Student: How can a small helical binder grip a site where greasy side chains lie right beside positive charges? The target is a DUF7674 domain-containing protein from Chitinophaga.

Target sequence: MINQYEVPALIEDTVPVLRKALHQFPAVFHIYETVTCLSNYTLQQLRERHYSRAMPCLQLAGRLYERGNAVVKSAIEAHFLPALSAIPVADAVNRIKLYSLIPASLYNQFIQQQLSGHTQINPQ

Starting minibinder: SEEEAMEKFVREVEKLLDEEDARQLRGRFDAYRANRRAGASEEVVDVMLADLRADLEEVAEELG

Tutor: It has to cover the nonpolar surface without stranding the charges. The binder has 64 residues, so any higher number belongs to the target. On binder helix 2, D21 pairs with K97, while L25, R28 and A31 lie along I96, Y99, S100, A104 and Y107, and N35 hydrogen-bonds to N108 and the A104 backbone. On helix 3, V44, V47 and M48 gather around I111, and D55 and E58 pair with R95. All structures and binding outcomes here come from computational prediction, not measurement.

Student: Is the mutant with G27A and L63Y worth pursuing for binding?

Tutor: Yes, it is predicted to bind better, and both replacements carry forward. Neither original residue holds a steady target contact. Now A27 on helix 2 grazes S100, and Y63 on helix 3 rests against V93. Alanine may steady the helix while the ring covers nonpolar surface, but their contributions can't be separated.

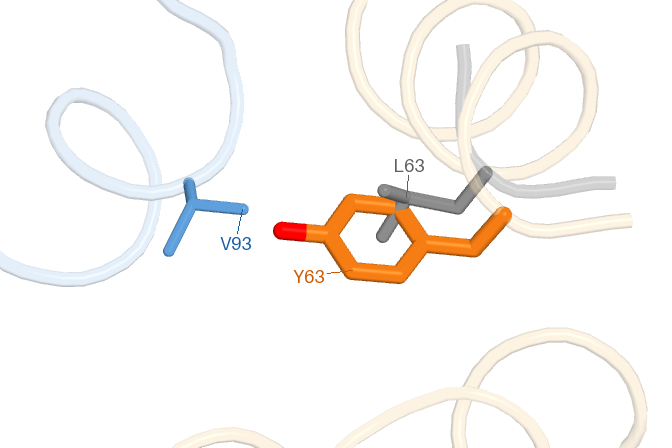
L63Y beside target V93, with the old side chain gray, the new one orange and target residues blue. Each close-up shows one of several predicted models, with close polar atoms joined by dashes; the text goes by what most predictions agree on, which may be fewer bonds.

Student: How should M48W compare with the best design so far?

Tutor: Binding is likely impaired, so M48 stays. Methionine lies against Y107 and I111. Tryptophan keeps both, reaches A104 and hydrogen-bonds to N108, while D51 gains a bond to Y107. However, A31 loses A104 and Y107, and N35 loses its backbone bond. The bulky ring may push helix 2 away.

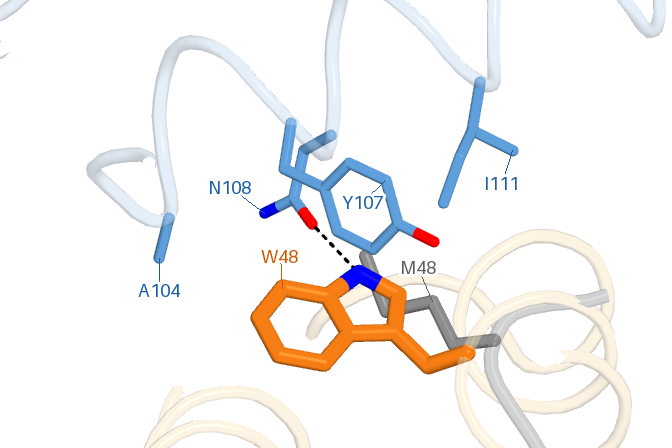
M48W among target A104, Y107, N108 and I111.

Student: What is the expected affinity change for D51S?

Tutor: A predicted decrease. D51 on helix 3 only brushes I111, and serine only brushes Y99. Such faint contacts don't explain the loss.

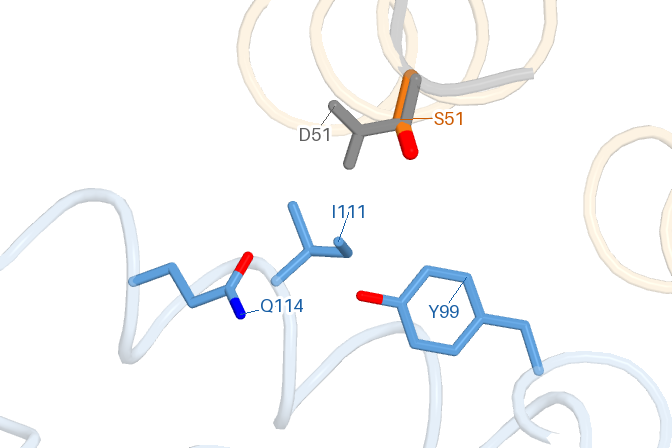
D51S with target Y99, I111 and Q114.

Student: Is A40D with E58D worth pursuing?

Tutor: No, predicted binding is far worse, with no reliable placement on the target. Loop residue A40 skims N108, while E58 touches A92, hydrogen-bonds to its backbone and forms a salt bridge with R95. The shorter aspartate may fall short of those partners, though either replacement could be responsible.

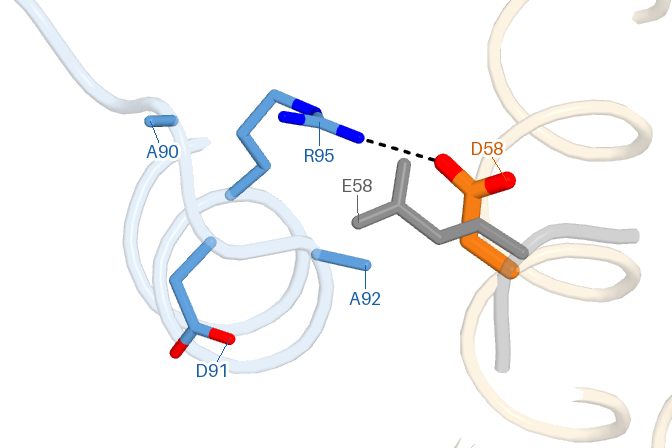
E58D near target A90, D91, A92 and R95.

Student: Give me the expected outcome of L25F with D55K.

Tutor: Binding is likely much impaired, and the binder's position becomes uncertain. L25 ordinarily rests on I96, and D55 sits against A92 and pairs with R95. Lysine would bring like charges together, and phenylalanine might crowd I96, but neither effect is isolated.

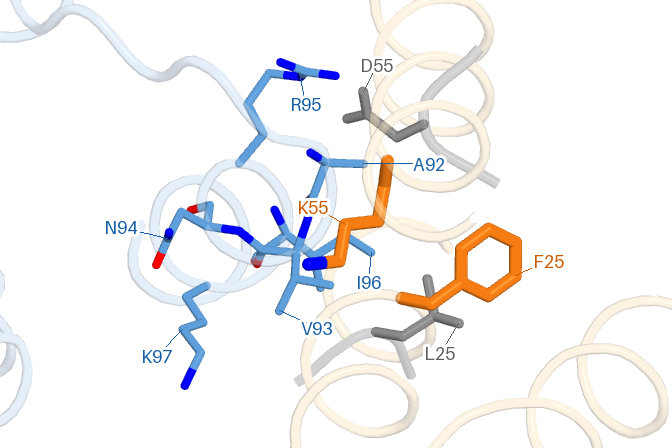
D55K and L25F laid onto the earlier design's pose, with target A92, V93, N94, R95, I96 and K97.

Student: What affinity change is expected from Y32L with V44W?

Tutor: A large predicted decrease, leaving no dependable complex to inspect. Beforehand, Y32 on helix 2 just reaches Y107, and V44 fits against I111 and Q112. Tryptophan may be too big for that space, or losing the tyrosine may unsettle the binder.

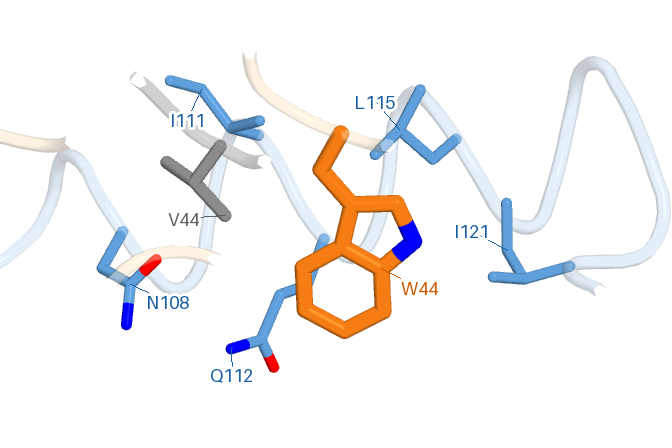
V44W with target N108, I111, Q112, L115 and I121.

Student: Does V47I merit pursuing?

Tutor: No, it is modelled to bind worse. Valine and isoleucine both lie against I111 and L115. The extra carbon finds no new partner, and the contacts leave the decline unexplained.

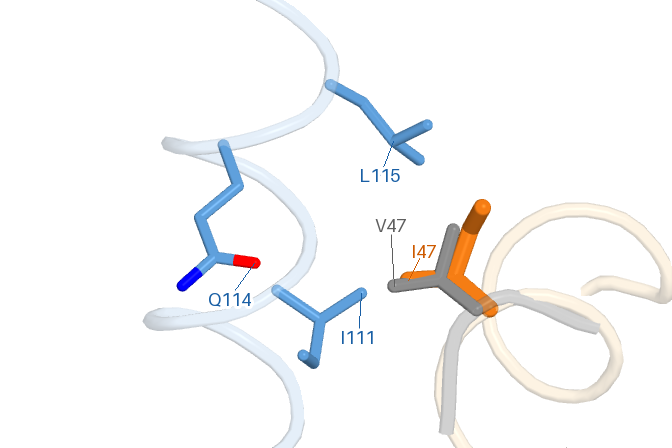
V47I beside target I111, Q114 and L115.

Student: How is A40I expected to fare against the best design so far?

Tutor: Binding is likely far weaker. Alanine makes only glancing contact with N108, and the isoleucine mutant has no trustworthy bound arrangement. Perhaps this loop needs a small residue, which would also fit the mutant containing A40D.

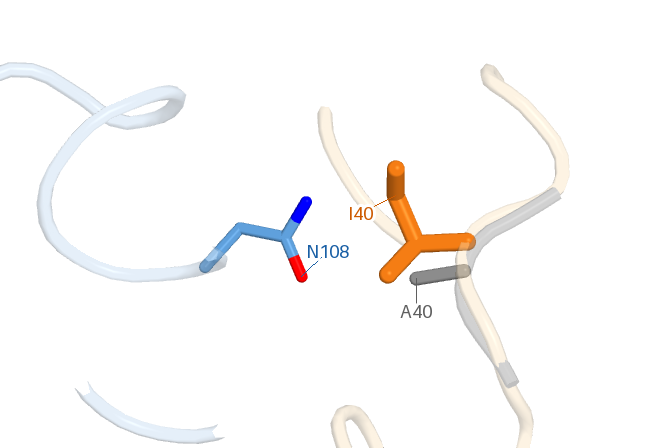
A40I near target N108.

Student: What should V44T do to affinity?

Tutor: The prediction is a decrease. Threonine keeps I111 but loses Q112, and N35 no longer hydrogen-bonds to N108. Threonine has nearly valine's shape, with a hydroxyl in place of a methyl, so the position seems to need nonpolar character as well as fit.

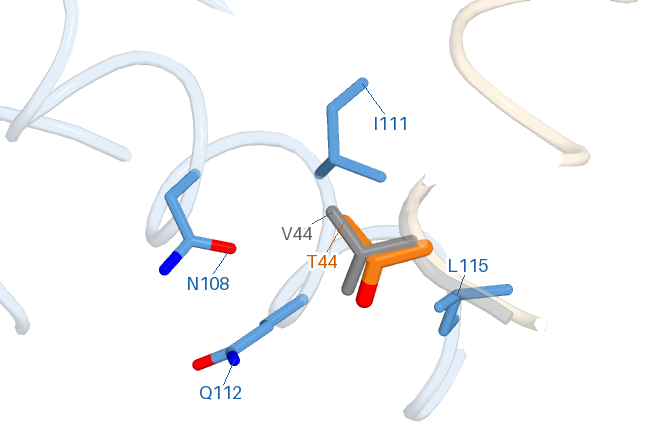
V44T among target N108, I111, Q112 and L115.

Student: Is M48R worth taking further?

Tutor: No, computed binding is worse. Arginine keeps Y107 and hydrogen-bonds to N108 but gives up I111. Meanwhile Q24 loses S100, and A31 loses A104 and Y107. As with tryptophan, a new hydrogen bond apparently can't repay the disturbance to helix 2.

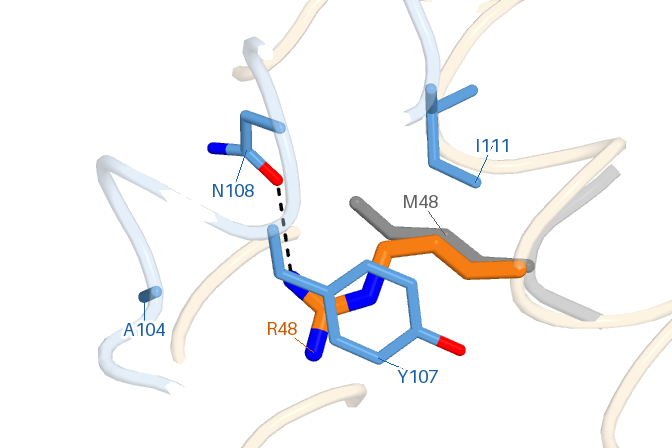
M48R with target A104, Y107, N108 and I111.

Student: What is the outlook for L17T relative to the best design so far?

Tutor: Binding is likely much impaired. This loop leucine lightly touches V93, whereas threonine has no lasting target contact. The D21 salt bridge to K97 and the Y63 contact with V93 also disappear, suggesting that leucine holds other interface residues in place.

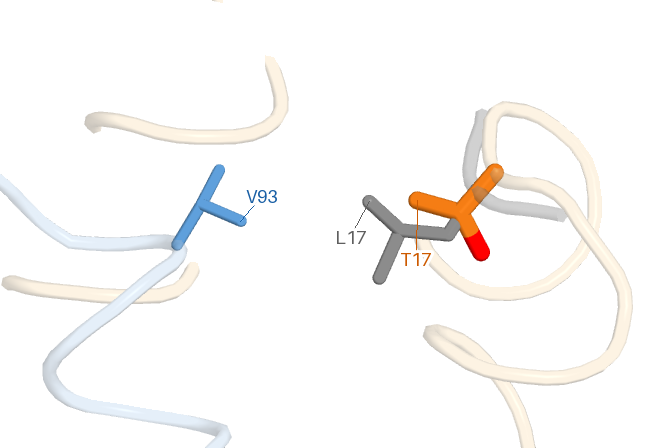
L17T near target V93.

Student: What is the expected affinity change for V47W with D55E?

Tutor: A large predicted drop, with no credible docking arrangement. V47 normally meets I111 and L115, and D55 meets A92 and R95. Tryptophan adds considerable bulk, and glutamate keeps the charge but extends it farther. Either could spoil a close fit.

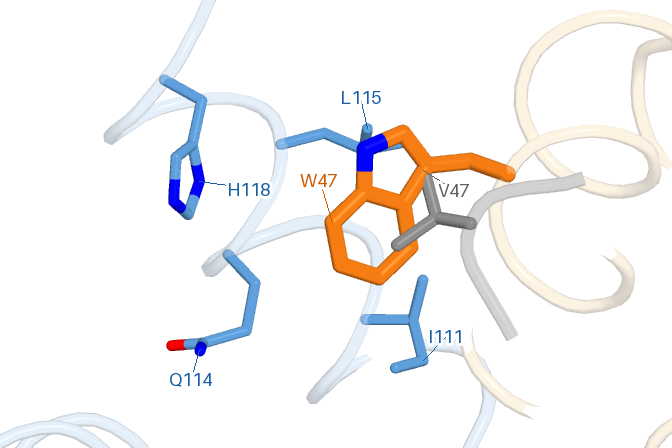
V47W with target I111, Q114, L115 and H118.

Student: Is D21E with R28M worth pursuing?

Tutor: Not for binding, which is predicted to be about the same, so neither is kept. E21 preserves the K97 salt bridge and adds V93. M28 keeps Y99 and adds I96, which D55 now touches too. A31 loses Y107, possibly offsetting those gains.

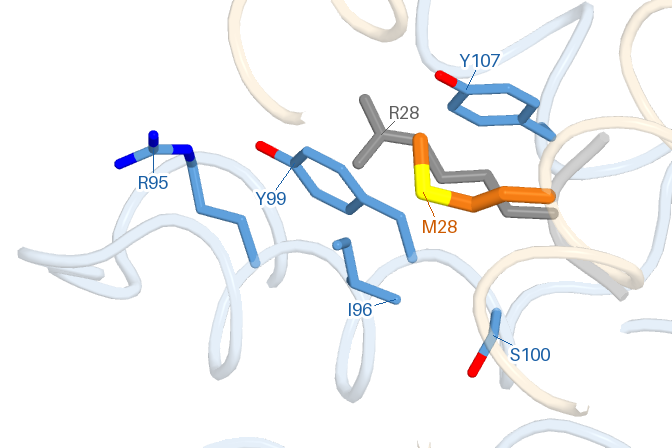
R28M among target R95, I96, Y99, S100 and Y107.

Student: How should D21S with A31L compare?

Tutor: Binding is likely impaired. Serine trades the K97 salt bridge for faint contacts with V93, I96 and K97. L31 retains alanine's partners, A104 and Y107, but N35 loses its bond to the A104 backbone. The cost could come from either replacement.

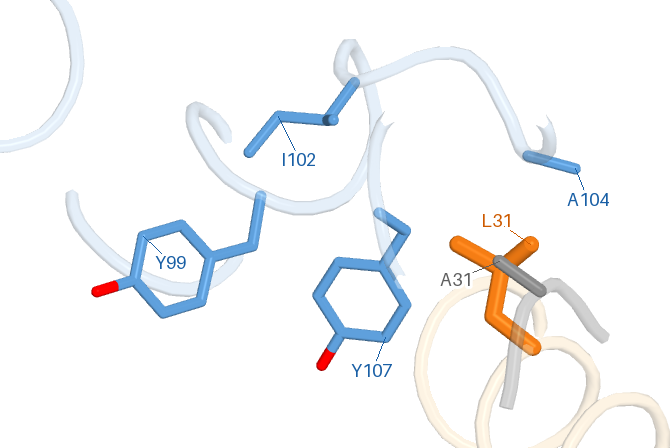
A31L with target Y99, I102, A104 and Y107.

Student: What change in affinity should V59M bring?

Tutor: A large computed decrease, with no settled binding position. V59 on helix 3 only skirts A92, V93 and I96. A longer side chain might wedge the proteins apart, though these light contacts don't establish that.

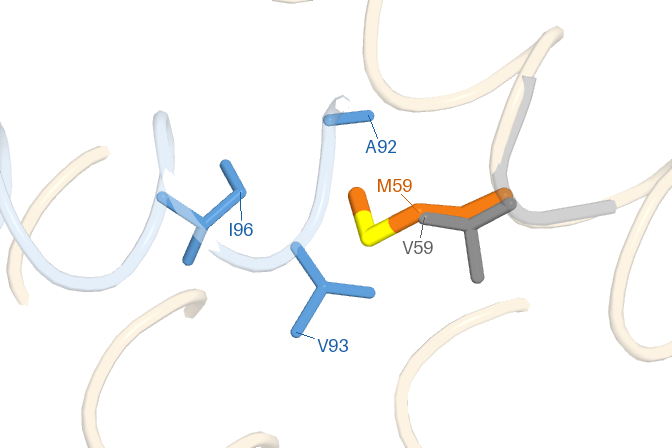
V59M near target A92, V93 and I96.

Student: Is E58R worth following up?

Tutor: No, it is predicted to bind far worse. Arginine still touches A92 but loses the backbone hydrogen bond and the R95 salt bridge. Binder R28 also ends up near R95, positive beside positive. This part of the target appears to need an acidic partner.

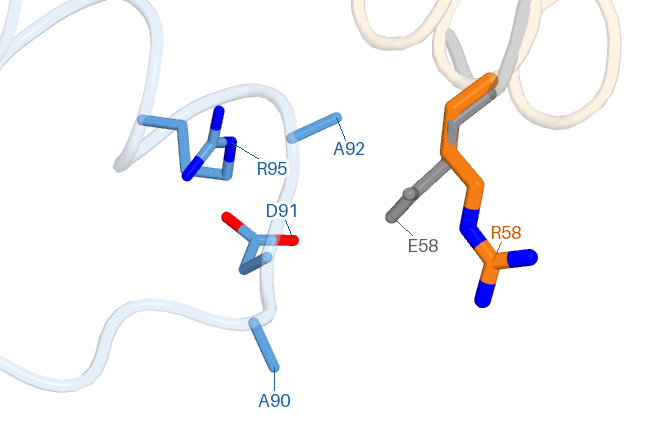
E58R beside target A90, D91, A92 and R95.

Student: Give me the expected outcome of A31I.

Tutor: Binding is likely improved, and I31 joins the best design so far. It keeps A104 and Y107 and adds S100, although Q24 loses its own S100 contact. Isoleucine probably fills space that alanine leaves open. Leucine came paired with D21S, so the two isomers can't be compared directly.

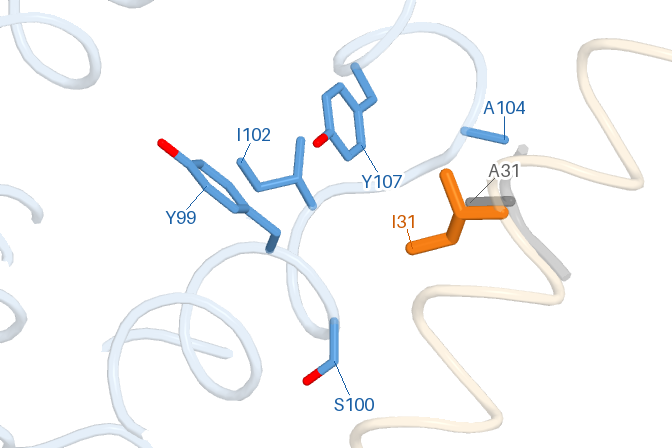
A31I among target Y99, S100, I102, A104 and Y107.

Student: What is the expected affinity change for D51L?

Tutor: A predicted increase, so L51 is kept. Aspartate brushes I111, leucine brushes both Y107 and I111, and M48 gains contact with N108. Since serine also removes the charge yet fares worse, the benefit plausibly comes from leucine's nonpolar bulk or its preference for helices.

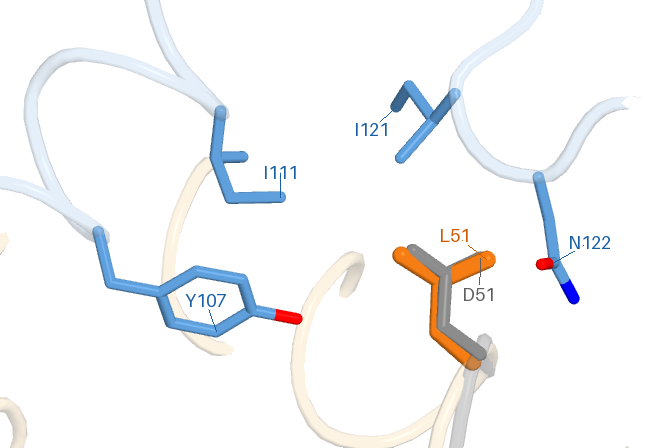
D51L with target Y107, I111, I121 and N122.

Student: Is Q24D with R28L worth pursuing?

Tutor: Yes, modelled binding is better, and both carry forward. Q24 simply lies against K97, whereas D24 adds a salt bridge. E20 also pairs with K97, while D21 leaves that pairing and touches V93. L28 keeps arginine's Y99 and S100 contacts and adds I96 and Y107. Charge pairing and nonpolar burial may both help, but neither replacement is tested alone.

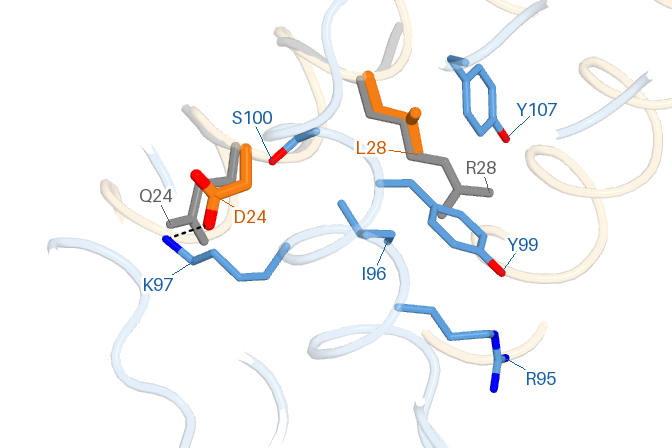
R28L and Q24D with target R95, I96, K97, Y99, S100 and Y107.

Student: Which design comes out best overall?

Tutor: The one combining Q24D, G27A, R28L, A31I, D51L and L63Y. It is predicted to bind far better than the start, with a confidently modelled interface.

Final sequence: SEEEAMEKFVREVEKLLDEEDARDLRALFDIYRANRRAGASEEVVDVMLALLRADLEEVAEEYG

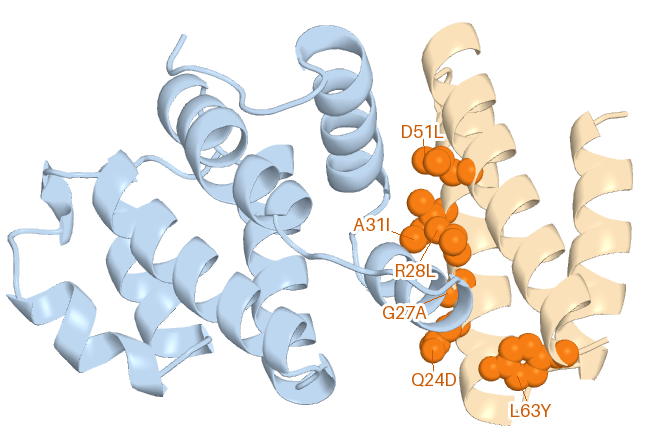
The final complex, with the target pale blue, the binder pale orange and side chains that differ from the start as orange spheres.

Student: So what does this target want from a binder?

Tutor: The predictions favor medium-sized nonpolar side chains along the target's strip of I96, Y99, Y107, I111 and L115. Binder L25, L28 and I31 supply them from helix 2, and V44, V47, M48 and L51 from helix 3, with Y63 covering V93. They also favor acids facing the positive charges, E20 and D24 at K97 and D55 and E58 at R95, along with N35 hydrogen-bonding to N108 and the A104 backbone.

They disfavor positive charge near R95, threonine at 44, serine at 51, and the larger side chains tried at 40, 47, 48 and 59. Light contact doesn't make a position free to change: L17, A40 and V59 hardly meet the target, yet the replacements tried there sharply weaken predicted binding.